# Optimising a nanobody against Bet v 1-D/H

The target is the major pollen allergen Bet v 1-D/H, and the binder is a nanobody (VHH); both chains are numbered sequentially.

Target sequence: MVAGVLTQEFTSTVSVDRLWKAGVDDAHNLLPTLLPHIISSIEVLQGSGGPGTLKKFTFTNAETDYKHLTDRVDVYDAPNHIFKHSVIEGGLIGTKLKSYGFEVKVEAAEGGCLIKMKVEYDSIDGGFPTEEEAEKIIGEVVGMTKAVEGHLLANPGAYN

Starting binder sequence: QVQLQESGGGLVQPGGSLRLSCSASGSSFGFLPLGWYRQALGKQRELVANIDILGNIDYIDSVKGRFTISRDNAKNMVYLQMNSLKPEDTAVYFCNAEQWGSSSTSGPRDYWGQGTQVTVSS

Backbone model:
């Protein structure tokens, strides 16, 4: 049994509020439009965004051996801009990982915000992830976040 | 680790065309910002064109209207279509990708191909 954590962060000139609205509140609508080559759809199965909300991701092509995952919101803390969610079915669950989840925290910083991203996981065996596989996992999280940021930078009126 | 391999360089007459290709492996291609750089003999490597994961594109002024960058996420390929080539376009052309690592370092790492020679002779 191997538990681990992957982290990354970057600063942005986008405000905390816009990042939160686009990247957390409306991500299920926004991400399939920004990244149609990766995400076909995100369906809200139950809930309205708070803890216990379930979302089903359908992927356009499998960069891994899975085509779907379902996640559950674990923490939705809008005042402190902390959002946590866990994969409960599909994805890497049952093949590579016993559990894994994600956290984003958006903090105010001079000129915009600091975005902190975390992946927490418990592996089925000690060989996963290798350093290269870990880079891929955290890089995809960063990539989705950078896509949202890029949209907001290109569209100053969006999510005001 | 991201591995990049260029192809499509060669010798061409002024006014001619070439299409450079770059294949990528070892990463999630759809999440990589990509670019083309060039280095003429005795000069520093310079950006030619880049394309981000949303498809936003930038070119240096000297190639605007003549060069087109594109990406094919299904095939893990990035291309540079070069039209109306001039002798000053002669250089080794390098494919570039940026990838974030799992560490406290700020900013991504750059990965480079080995380069492909483009020669425009008068």
């Amino acid at each position: 049994m191997v538990a681990g954590v992957l982290t990354q962060e970057f600063t942005s000139t986008v405000s905390v509020d816009r990042l939160w609205k686009a990247g957390v509140d409306d991500a299920h609508n926004l991400l399939p439009t920004l990244l149609p080559h990766i995400i076909s759809s995100i369906e809200v199965l139950q809930g309205s965004g708070g803890p216990g909300t379930l979302k089903k991701f359908t992927f356009t092509n499998a960069e891994t051996d899975y085509k779907h995952l379902t996640d559950r919101v674990d923490v939705y803390d809008a005042p402190n801009h902390i959002f946590k969610h866990s994969v409960i079915e599909g994805g890497l669950i049952g093949t590579k990982l016993k559990s894994y989840g994600f956290e984003v925290k958006v903090e105010a910083a001079e000129g915009g915000c600091l975005i902190k991203m975390k992946v927490e996981y418990d592996s089925i065996d000690g060989g996963f992830p290798t350093e290269e596989e870990a880079e891929k996992i955290i890089g995809e999280v960063v990539g989705m976040t950078k896509a949202v940021e890029g949209h907001l930078l290109a569209n100053p009126g969006a999510y005001n | 680790q991201v591995q990049l391999q260029e192809s499509g360089g060669g010798l061409v007459q002024p006014g001619g065309s070439l299409r450079l290709s770059c294949s990528a492996s070892g990463s999630s291609f759809g999440f990589l910002p990509l670019g083309w750089y060039r280095q003429a003999l005795g000069k520093q490597r310079e950006l030619v064109a880049n394309i981000d994961i949303l498809g936003n594109i930038d070119y240096i002024d000297s190639v605007k209207g003549r060069f087109t960058i594109s990406r094919d996420n299904a095939k893990n390929m990035v291309y540079l279509q070069m039209n109306s080539l001039k002798p000053e376009d002669t250089a080794v052309y390098f494919c570039n990708a940026e990838q974030w690592g799992s560490s406290s370092t700020s900013g991504p790492r750059d990965y480079w191909g080995q380069g492909t020679q483009v020669t425009v002779s008068s």

No laboratory measurements were used here: the structures and the effects on binding are all computational predictions.

## 1. I53T/L54F

The affinity of the I53T/L54F variant, set against the starting design, was predicted to come out far behind, so the starting design remained the incumbent. Both replacements sit in CDR2. I53 had packed against target G143 and A147, and L54 against target L34, A147 and G150. The variant could not be placed reliably on the target, so its new contacts are unknown. One possible reason is that polar T53 gave up part of a nonpolar contact, but the larger F54 changed at the same time.

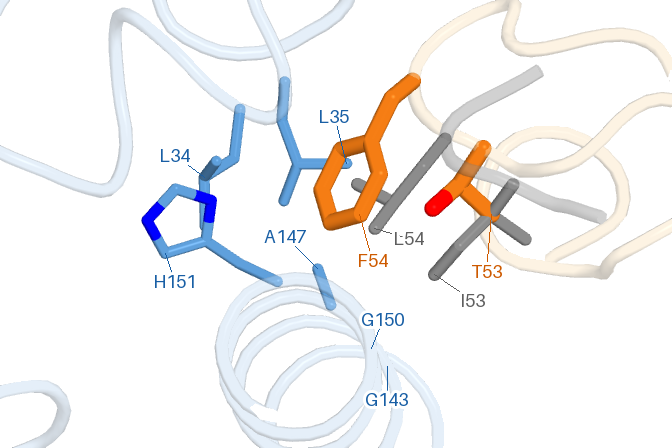
Close-up of I53T and L54F, with the old side chains in gray, the new ones in orange and target residues, including L34, A147 and G150, in blue. These views use one predicted model apiece and draw its polar contacts as dashes; the description keeps to bonds found in a majority of the models.

## 2. F31I/G101Q/R109E

For binding to the target, F31I/G101Q/R109E was predicted to be strongly detrimental, and the incumbent stayed. In CDR1, F31 had packed on target I38, E140, G143 and M144. In CDR3, the backbone of G101 had hydrogen-bonded to target Q8, and R109 had formed a salt bridge with target E135. No trustworthy placement emerged for the variant. R109E probably hurt, since it set a negative charge where a positive one had faced E135; the shares of the other two replacements cannot be separated.

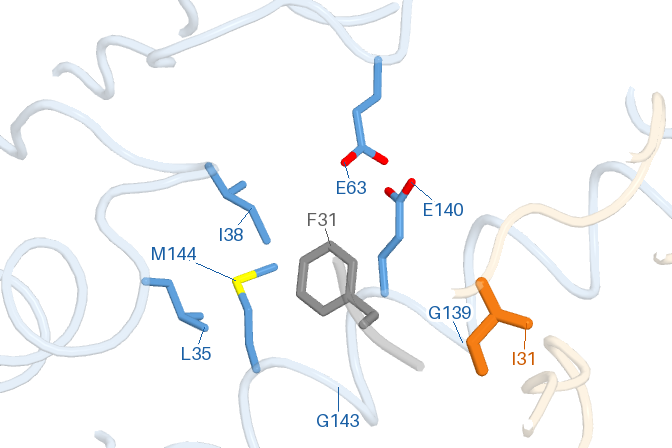
Close-up of F31I, the variant laid onto the earlier design's pose, with target residues including I38, E140, G143 and M144.

## 3. G30N/W100S

Re: G30N/W100S on this binder, the variant was predicted to bind the target much more loosely, and it was dropped. G30, in CDR1, had made a backbone hydrogen bond to target H37. W100, in CDR3, had packed its broad aromatic side chain on target Q8, F10 and V142. The model gave no dependable position for the new side chains. Serine is far too small to cover the same surface as tryptophan, which may explain much of the drop, although G30N could have contributed.

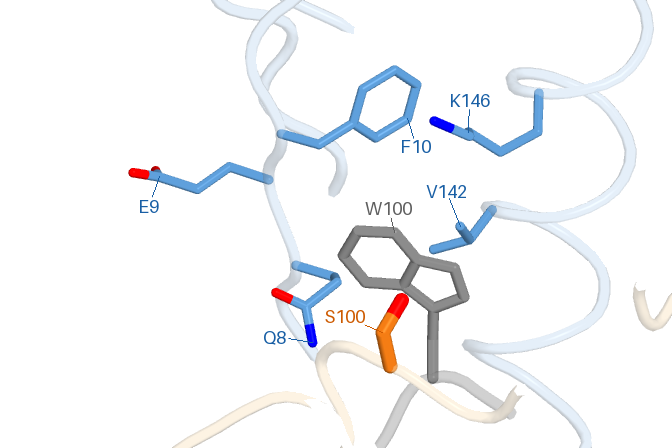
Close-up of W100S, the variant laid onto the earlier design's pose, with target residues including Q8, F10 and V142.

## 4. S28N/G101S/Y111K

With S28N/G101S/Y111K, the binder was predicted to hold the target more firmly, and this variant became the incumbent. In CDR1, S28 had packed on target K136 and E140 and hydrogen-bonded to E140. N28 kept all of that and added a side-chain hydrogen bond to the backbone of K136. In CDR3, S101 preserved the backbone hydrogen bond to Q8, while Y111 exchanged a marginal contact with E135 for none. Framework residue Q1 lost its backbone hydrogen bond to E132. The extra bond from the longer N28 side chain is a plausible source of the gain, though the three replacements were not tested apart.

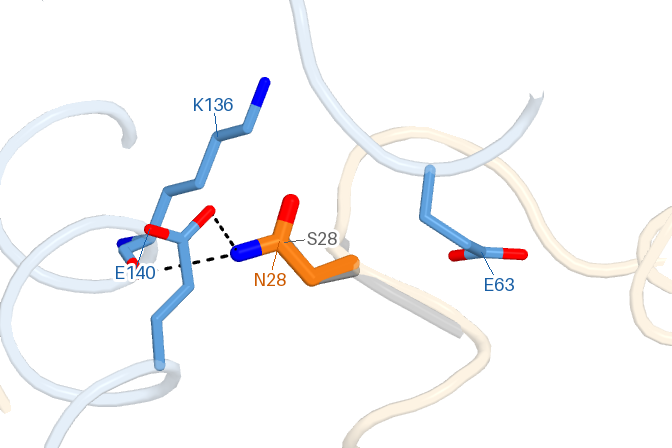
Close-up of S28N with target residues E63, K136 and E140.

## 5. S27Y/F31L

The affinity of the S27Y/F31L variant, set against the incumbent, was predicted to come out ahead, and both CDR1 replacements were carried forward. S27 had made no lasting contact; Y27 packed on target E135 and K136 and hydrogen-bonded to E135. L31 kept I38, E140 and G143, gained L35 and gave up M144. Elsewhere, L54 reached H151, while N28 lost its contacts with E140 and I53 its contact with A147. The new contacts from Y27 probably outweighed those losses, but the effect of F31L was not isolated.

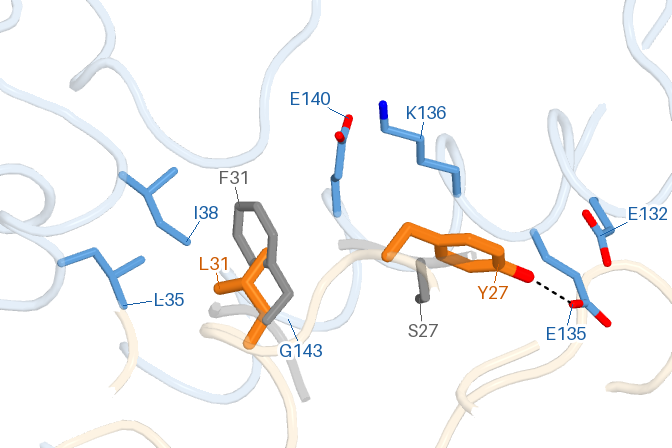
Close-up of S27Y and F31L with target residues including L35, I38, E135 and K136.

## 6. Y27L/L31T

For binding to the target, Y27L/L31T was predicted to be strongly detrimental, leaving the incumbent in place. The replacements struck the two CDR1 positions changed in the previous step: Y27, with its hydrogen bond to E135, and L31, packed on L35, I38, E140 and G143. The variant's placement was too uncertain to read contacts from. Leucine cannot form the side-chain hydrogen bond that tyrosine made, and this may be part of the cause, alongside the more polar T31.

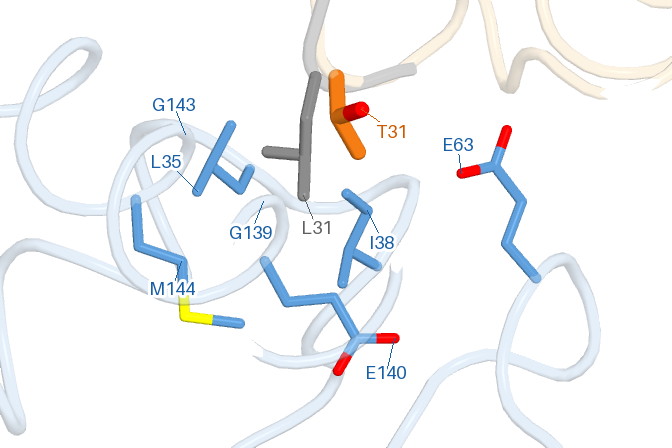
Close-up of L31T, the variant laid onto the earlier design's pose, with target residues including L35, I38, E140 and G143.

## 7. Y27H/F29G/T105V

Re: Y27H/F29G/T105V on this binder, the variant was predicted to bind the target much more loosely, and the incumbent was kept. Y27 was the CDR1 residue bonded to target E135 and packed on E135 and K136. F29, also in CDR1, had only a marginal contact with E63, and T105, in CDR3, packed on Q8. The computed pose was not reliable enough to show what replaced these contacts. The smaller H27 may have covered less of E135 and K136, but with three changes at once the cause stays open.

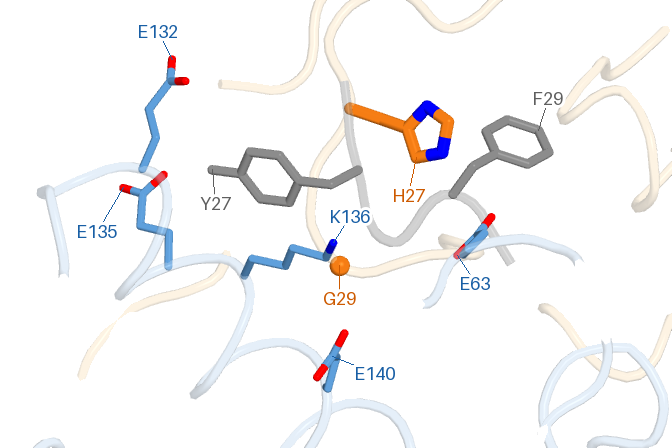
Close-up of Y27H and F29G, the variant laid onto the earlier design's pose, with target residues including E63, E135 and K136.

## 8. L54F/S103H/T105N

With L54F/S103H/T105N, the binder was predicted to hold the target far less firmly, so it was not carried forward. In CDR2, F54 still packed on L34, A147 and G150 but lost H151. In CDR3, H103 gained a backbone hydrogen bond to Q8, whereas N105 lost the packing on Q8 that T105 had provided. Further away, Q1 packed on E132 and I53 on A147, yet Y27 lost both contacts with E135 and N28 its bond to the backbone of K136. The loss of these CDR1 contacts may account for much of the drop; which replacement caused it is unclear.

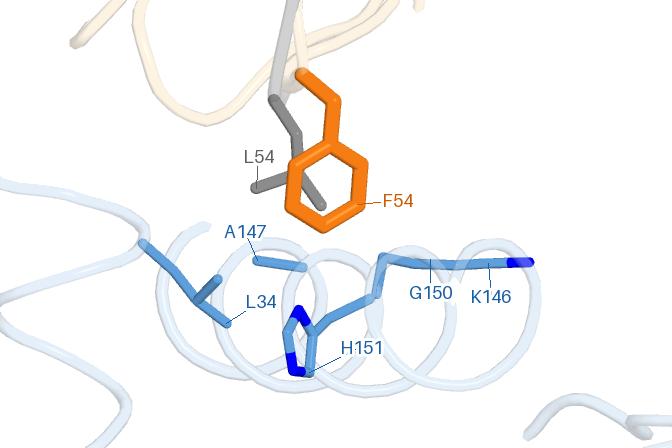
Close-up of L54F with target residues L34, K146, A147, G150 and H151.

## 9. L54V/G55D

The affinity of the L54V/G55D variant, set against the incumbent, was predicted to come out ahead, making it the new incumbent. V54 in CDR2 retained L34, A147 and G150 and gave up H151. Neighbouring position 55 touched nothing steadily before or after, so the contacts do not show what D55 contributed. Around them, I53 packed on G143 and A147, and the N56 side chain hydrogen-bonded to the backbone of G150. Valine's smaller size may suit the small residues A147 and G150.

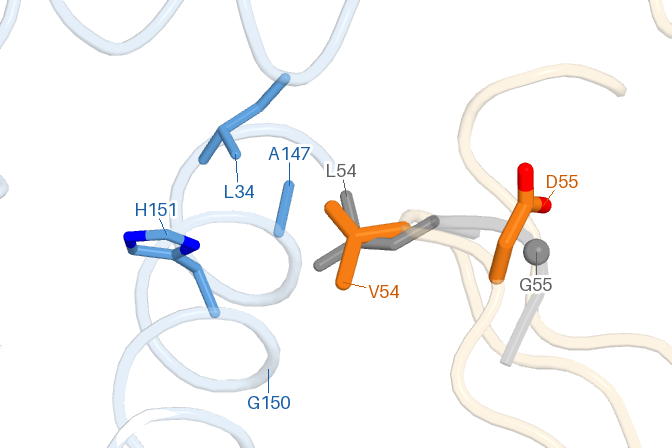
Close-up of L54V and G55D with target residues L34, A147, G150 and H151.

## 10. N28S/N56K/W100F

For binding to the target, N28S/N56K/W100F was predicted to be strongly detrimental, and the incumbent held its place. The first two replacements removed asparagines whose side chains had bonded to target backbone: N28 to K136 and N56 to G150. The third changed W100, which packed on Q8, F10 and V142. No settled pose was available for comparison. Phenylalanine offers a smaller aromatic surface than tryptophan, a possible factor along with the two lost asparagines.

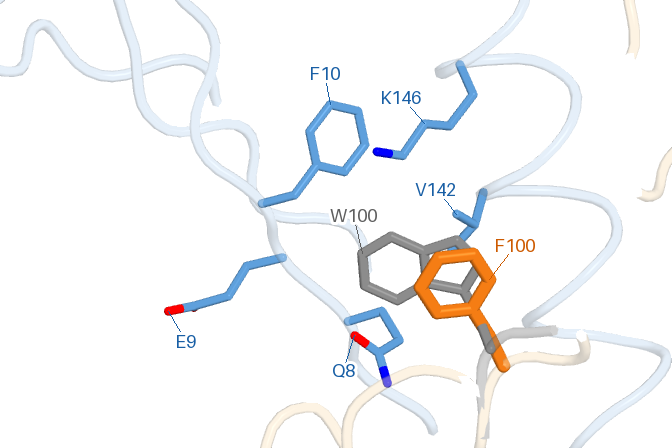
Close-up of W100F with target residues including Q8, F10 and V142.

## 11. G30D/W100Y

Re: G30D/W100Y on this binder, the variant was predicted to bind the target more loosely, and the incumbent stayed. D30 packed on H37 but lost the backbone hydrogen bond that G30 had made there, and its negative charge lay close to target E63. Y100 kept Q8 and V142, exchanging F10 for K146. L31 also lost M144, and N73 lost H37, while N28 gained packing on K136. Repulsion between D30 and E63 is a likely contributor, with the change at W100 a second candidate.

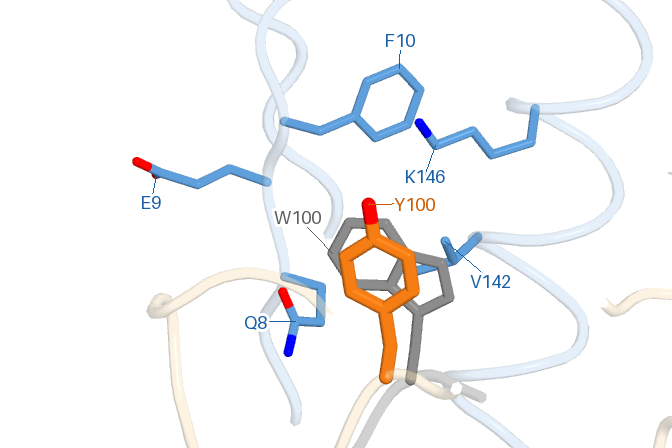
Close-up of W100Y with target residues including Q8, F10, V142 and K146.

## 12. Y27F/S101N/S102H

With Y27F/S101N/S102H, the binder was predicted to hold the target less firmly, and the replacements were discarded. F27 still packed on E132, E135 and K136 but lost the hydrogen bond to E135. In CDR3, N101 kept its backbone hydrogen bond to Q8 and added packing on E135. H102 stayed on A134, trading E135 for L6 and I138. Phenylalanine lacks tyrosine's hydroxyl group, so the missing bond to E135 probably mattered, though the CDR3 changes may have too.

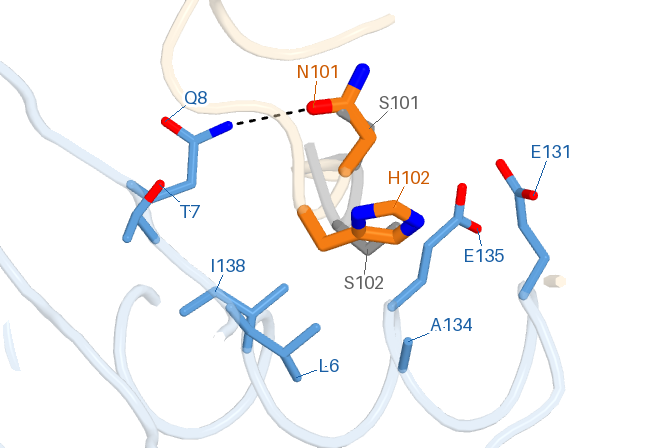
Close-up of S101N and S102H with target residues including L6, Q8, A134, E135 and I138.

## 13. I53F/W100F

The affinity of the I53F/W100F variant, set against the incumbent, was predicted to come out far behind, so nothing was carried forward. I53 had packed on G143, K146 and A147 from CDR2, and W100 on Q8, F10 and V142 from CDR3. The variant's position on the target could not be modelled with confidence. The bulkier F53 may have been a poor fit beside G143 and A147, but W100F was present as well.

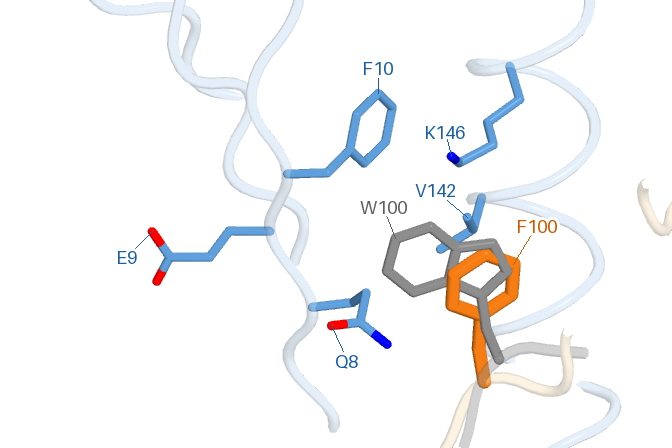
Close-up of W100F with target residues including Q8, F10 and V142.

## 14. Y27E/F29W/V54L

For binding to the target, Y27E/F29W/V54L was predicted to be strongly detrimental, and the incumbent survived. Y27 had packed on E132, E135 and K136 and bonded to E135; F29 had no steady contact; V54 had packed on L34, A147 and G150. The new arrangement could not be resolved. E27 would bring a negative charge towards E132 and E135, a likely source of repulsion. L54 had been tolerated in earlier incumbents, so it seems a less obvious culprit.

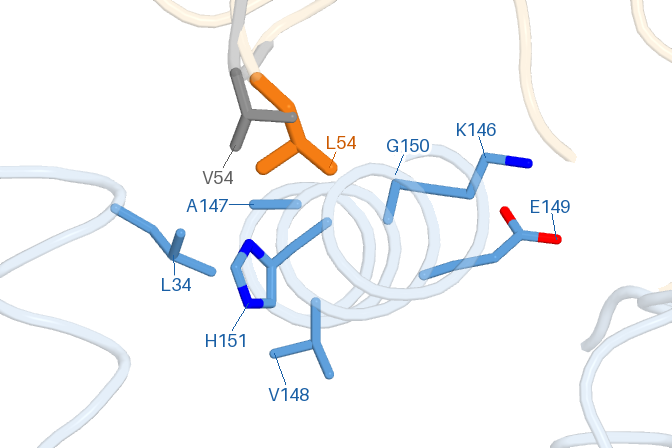
Close-up of V54L, the variant laid onto the earlier design's pose, with target residues including L34, A147 and G150.

## 15. N28K/N56H

Re: N28K/N56H on this binder, the variant was predicted to bind the target much more loosely, and the incumbent was retained. K28 lost the hydrogen bond to the backbone of K136 and made only slight contact with E63. H56 gave up its bond to the backbone of G150 and packed on A154 instead. Y27 also lost its contacts with E135, and L31 lost M144. Placing a positive K28 near positive K136 may have disturbed this region, though N56H could share the blame.

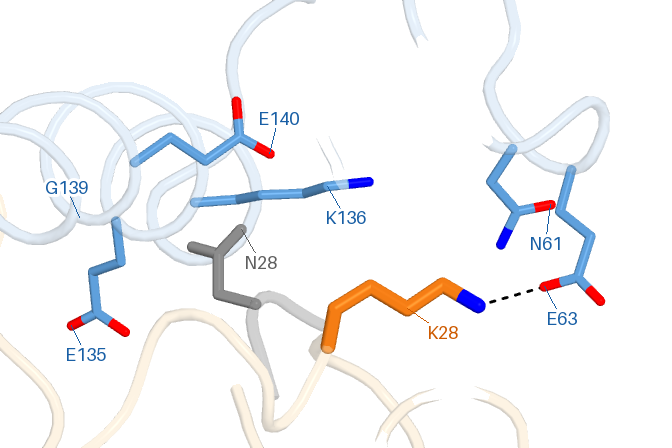
Close-up of N28K with target residues including E63, E135, K136 and E140.

## 16. G30A/S102N/S104D

With G30A/S102N/S104D, the binder was predicted to hold the target far less firmly, so the incumbent was unchanged. The whole pose shifted. A30 lost the backbone hydrogen bond to H37, N102 left A134 and E135, and D104 lost its backbone hydrogen bond to Q8; each kept only marginal contacts. Y27 lost E135 and K136, while W100 gained K146. D104 lay near target E9, and repulsion between the two acids may have helped to move the binder, but the three replacements cannot be told apart.

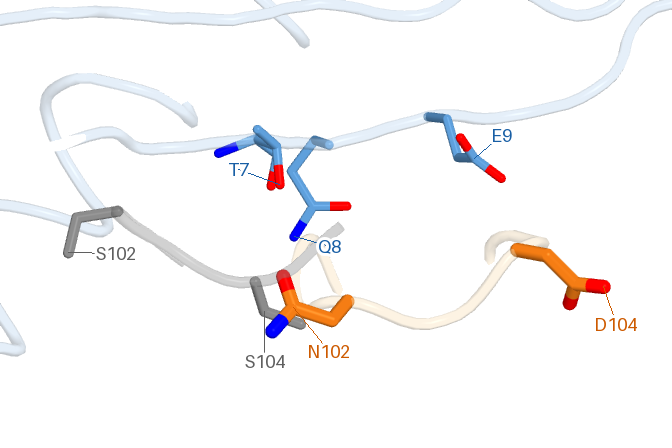
Close-up of S102N and S104D, the old binder laid onto the new pose, with target residues T7, Q8 and E9.

## The resulting design

The overall best was the incumbent from step 9, carrying S27Y/S28N/F31L/L54V/G55D/G101S/Y111K. Its predicted affinity was far ahead of the starting design's.

Final binder sequence: QVQLQESGGGLVQPGGSLRLSCSASGYNFGLLPLGWYRQALGKQRELVANIDIVDNIDYIDSVKGRFTISRDNAKNMVYLQMNSLKPEDTAVYFCNAEQWSSSSTSGPRDKWGQGTQVTVSS

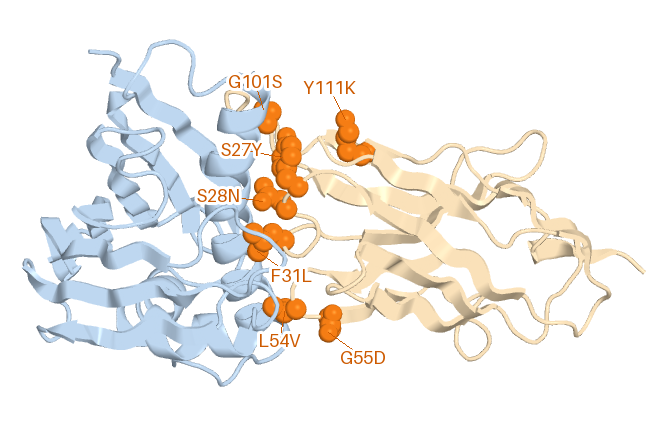
The whole final complex, with the target in pale blue, the binder in pale orange and the side chains that differ from the start as orange spheres.

## What this target wants from a binder

The predictions favor a CDR1 that combines polar reach with a nonpolar anchor. Position 27 favors tyrosine, which both packs and hydrogen-bonds beside E135; leucine, histidine, phenylalanine and glutamate all appeared in losing variants. Position 28 favors asparagine, bonded to the backbone of K136. Position 30 favors glycine, whose backbone bonds to H37, and position 31 favors leucine against L35 and I38.

In CDR2, the predictions favor compact nonpolar side chains: isoleucine at 53 and valine at 54, against G143, A147 and G150. Phenylalanine lost at both positions, though always in company. Asparagine at 56 is favored for its bond to the backbone of G150.

In CDR3, tryptophan at 100 is favored over Q8, F10 and V142; serine, phenylalanine and tyrosine all lost there, but never alone. Small residues at 101, 102 and 104 go with the backbone bonds to Q8 and the packing on A134 and E135. R109's salt bridge with E135 was absent from the final interface, so its lasting value is uncertain.

The main things to avoid are new negative charges near E9, E63, E132 or E135, and a positive charge at 28 beside K136. Since nearly every replacement was tried alongside others, these remain preferences drawn from predictions, not isolated effects.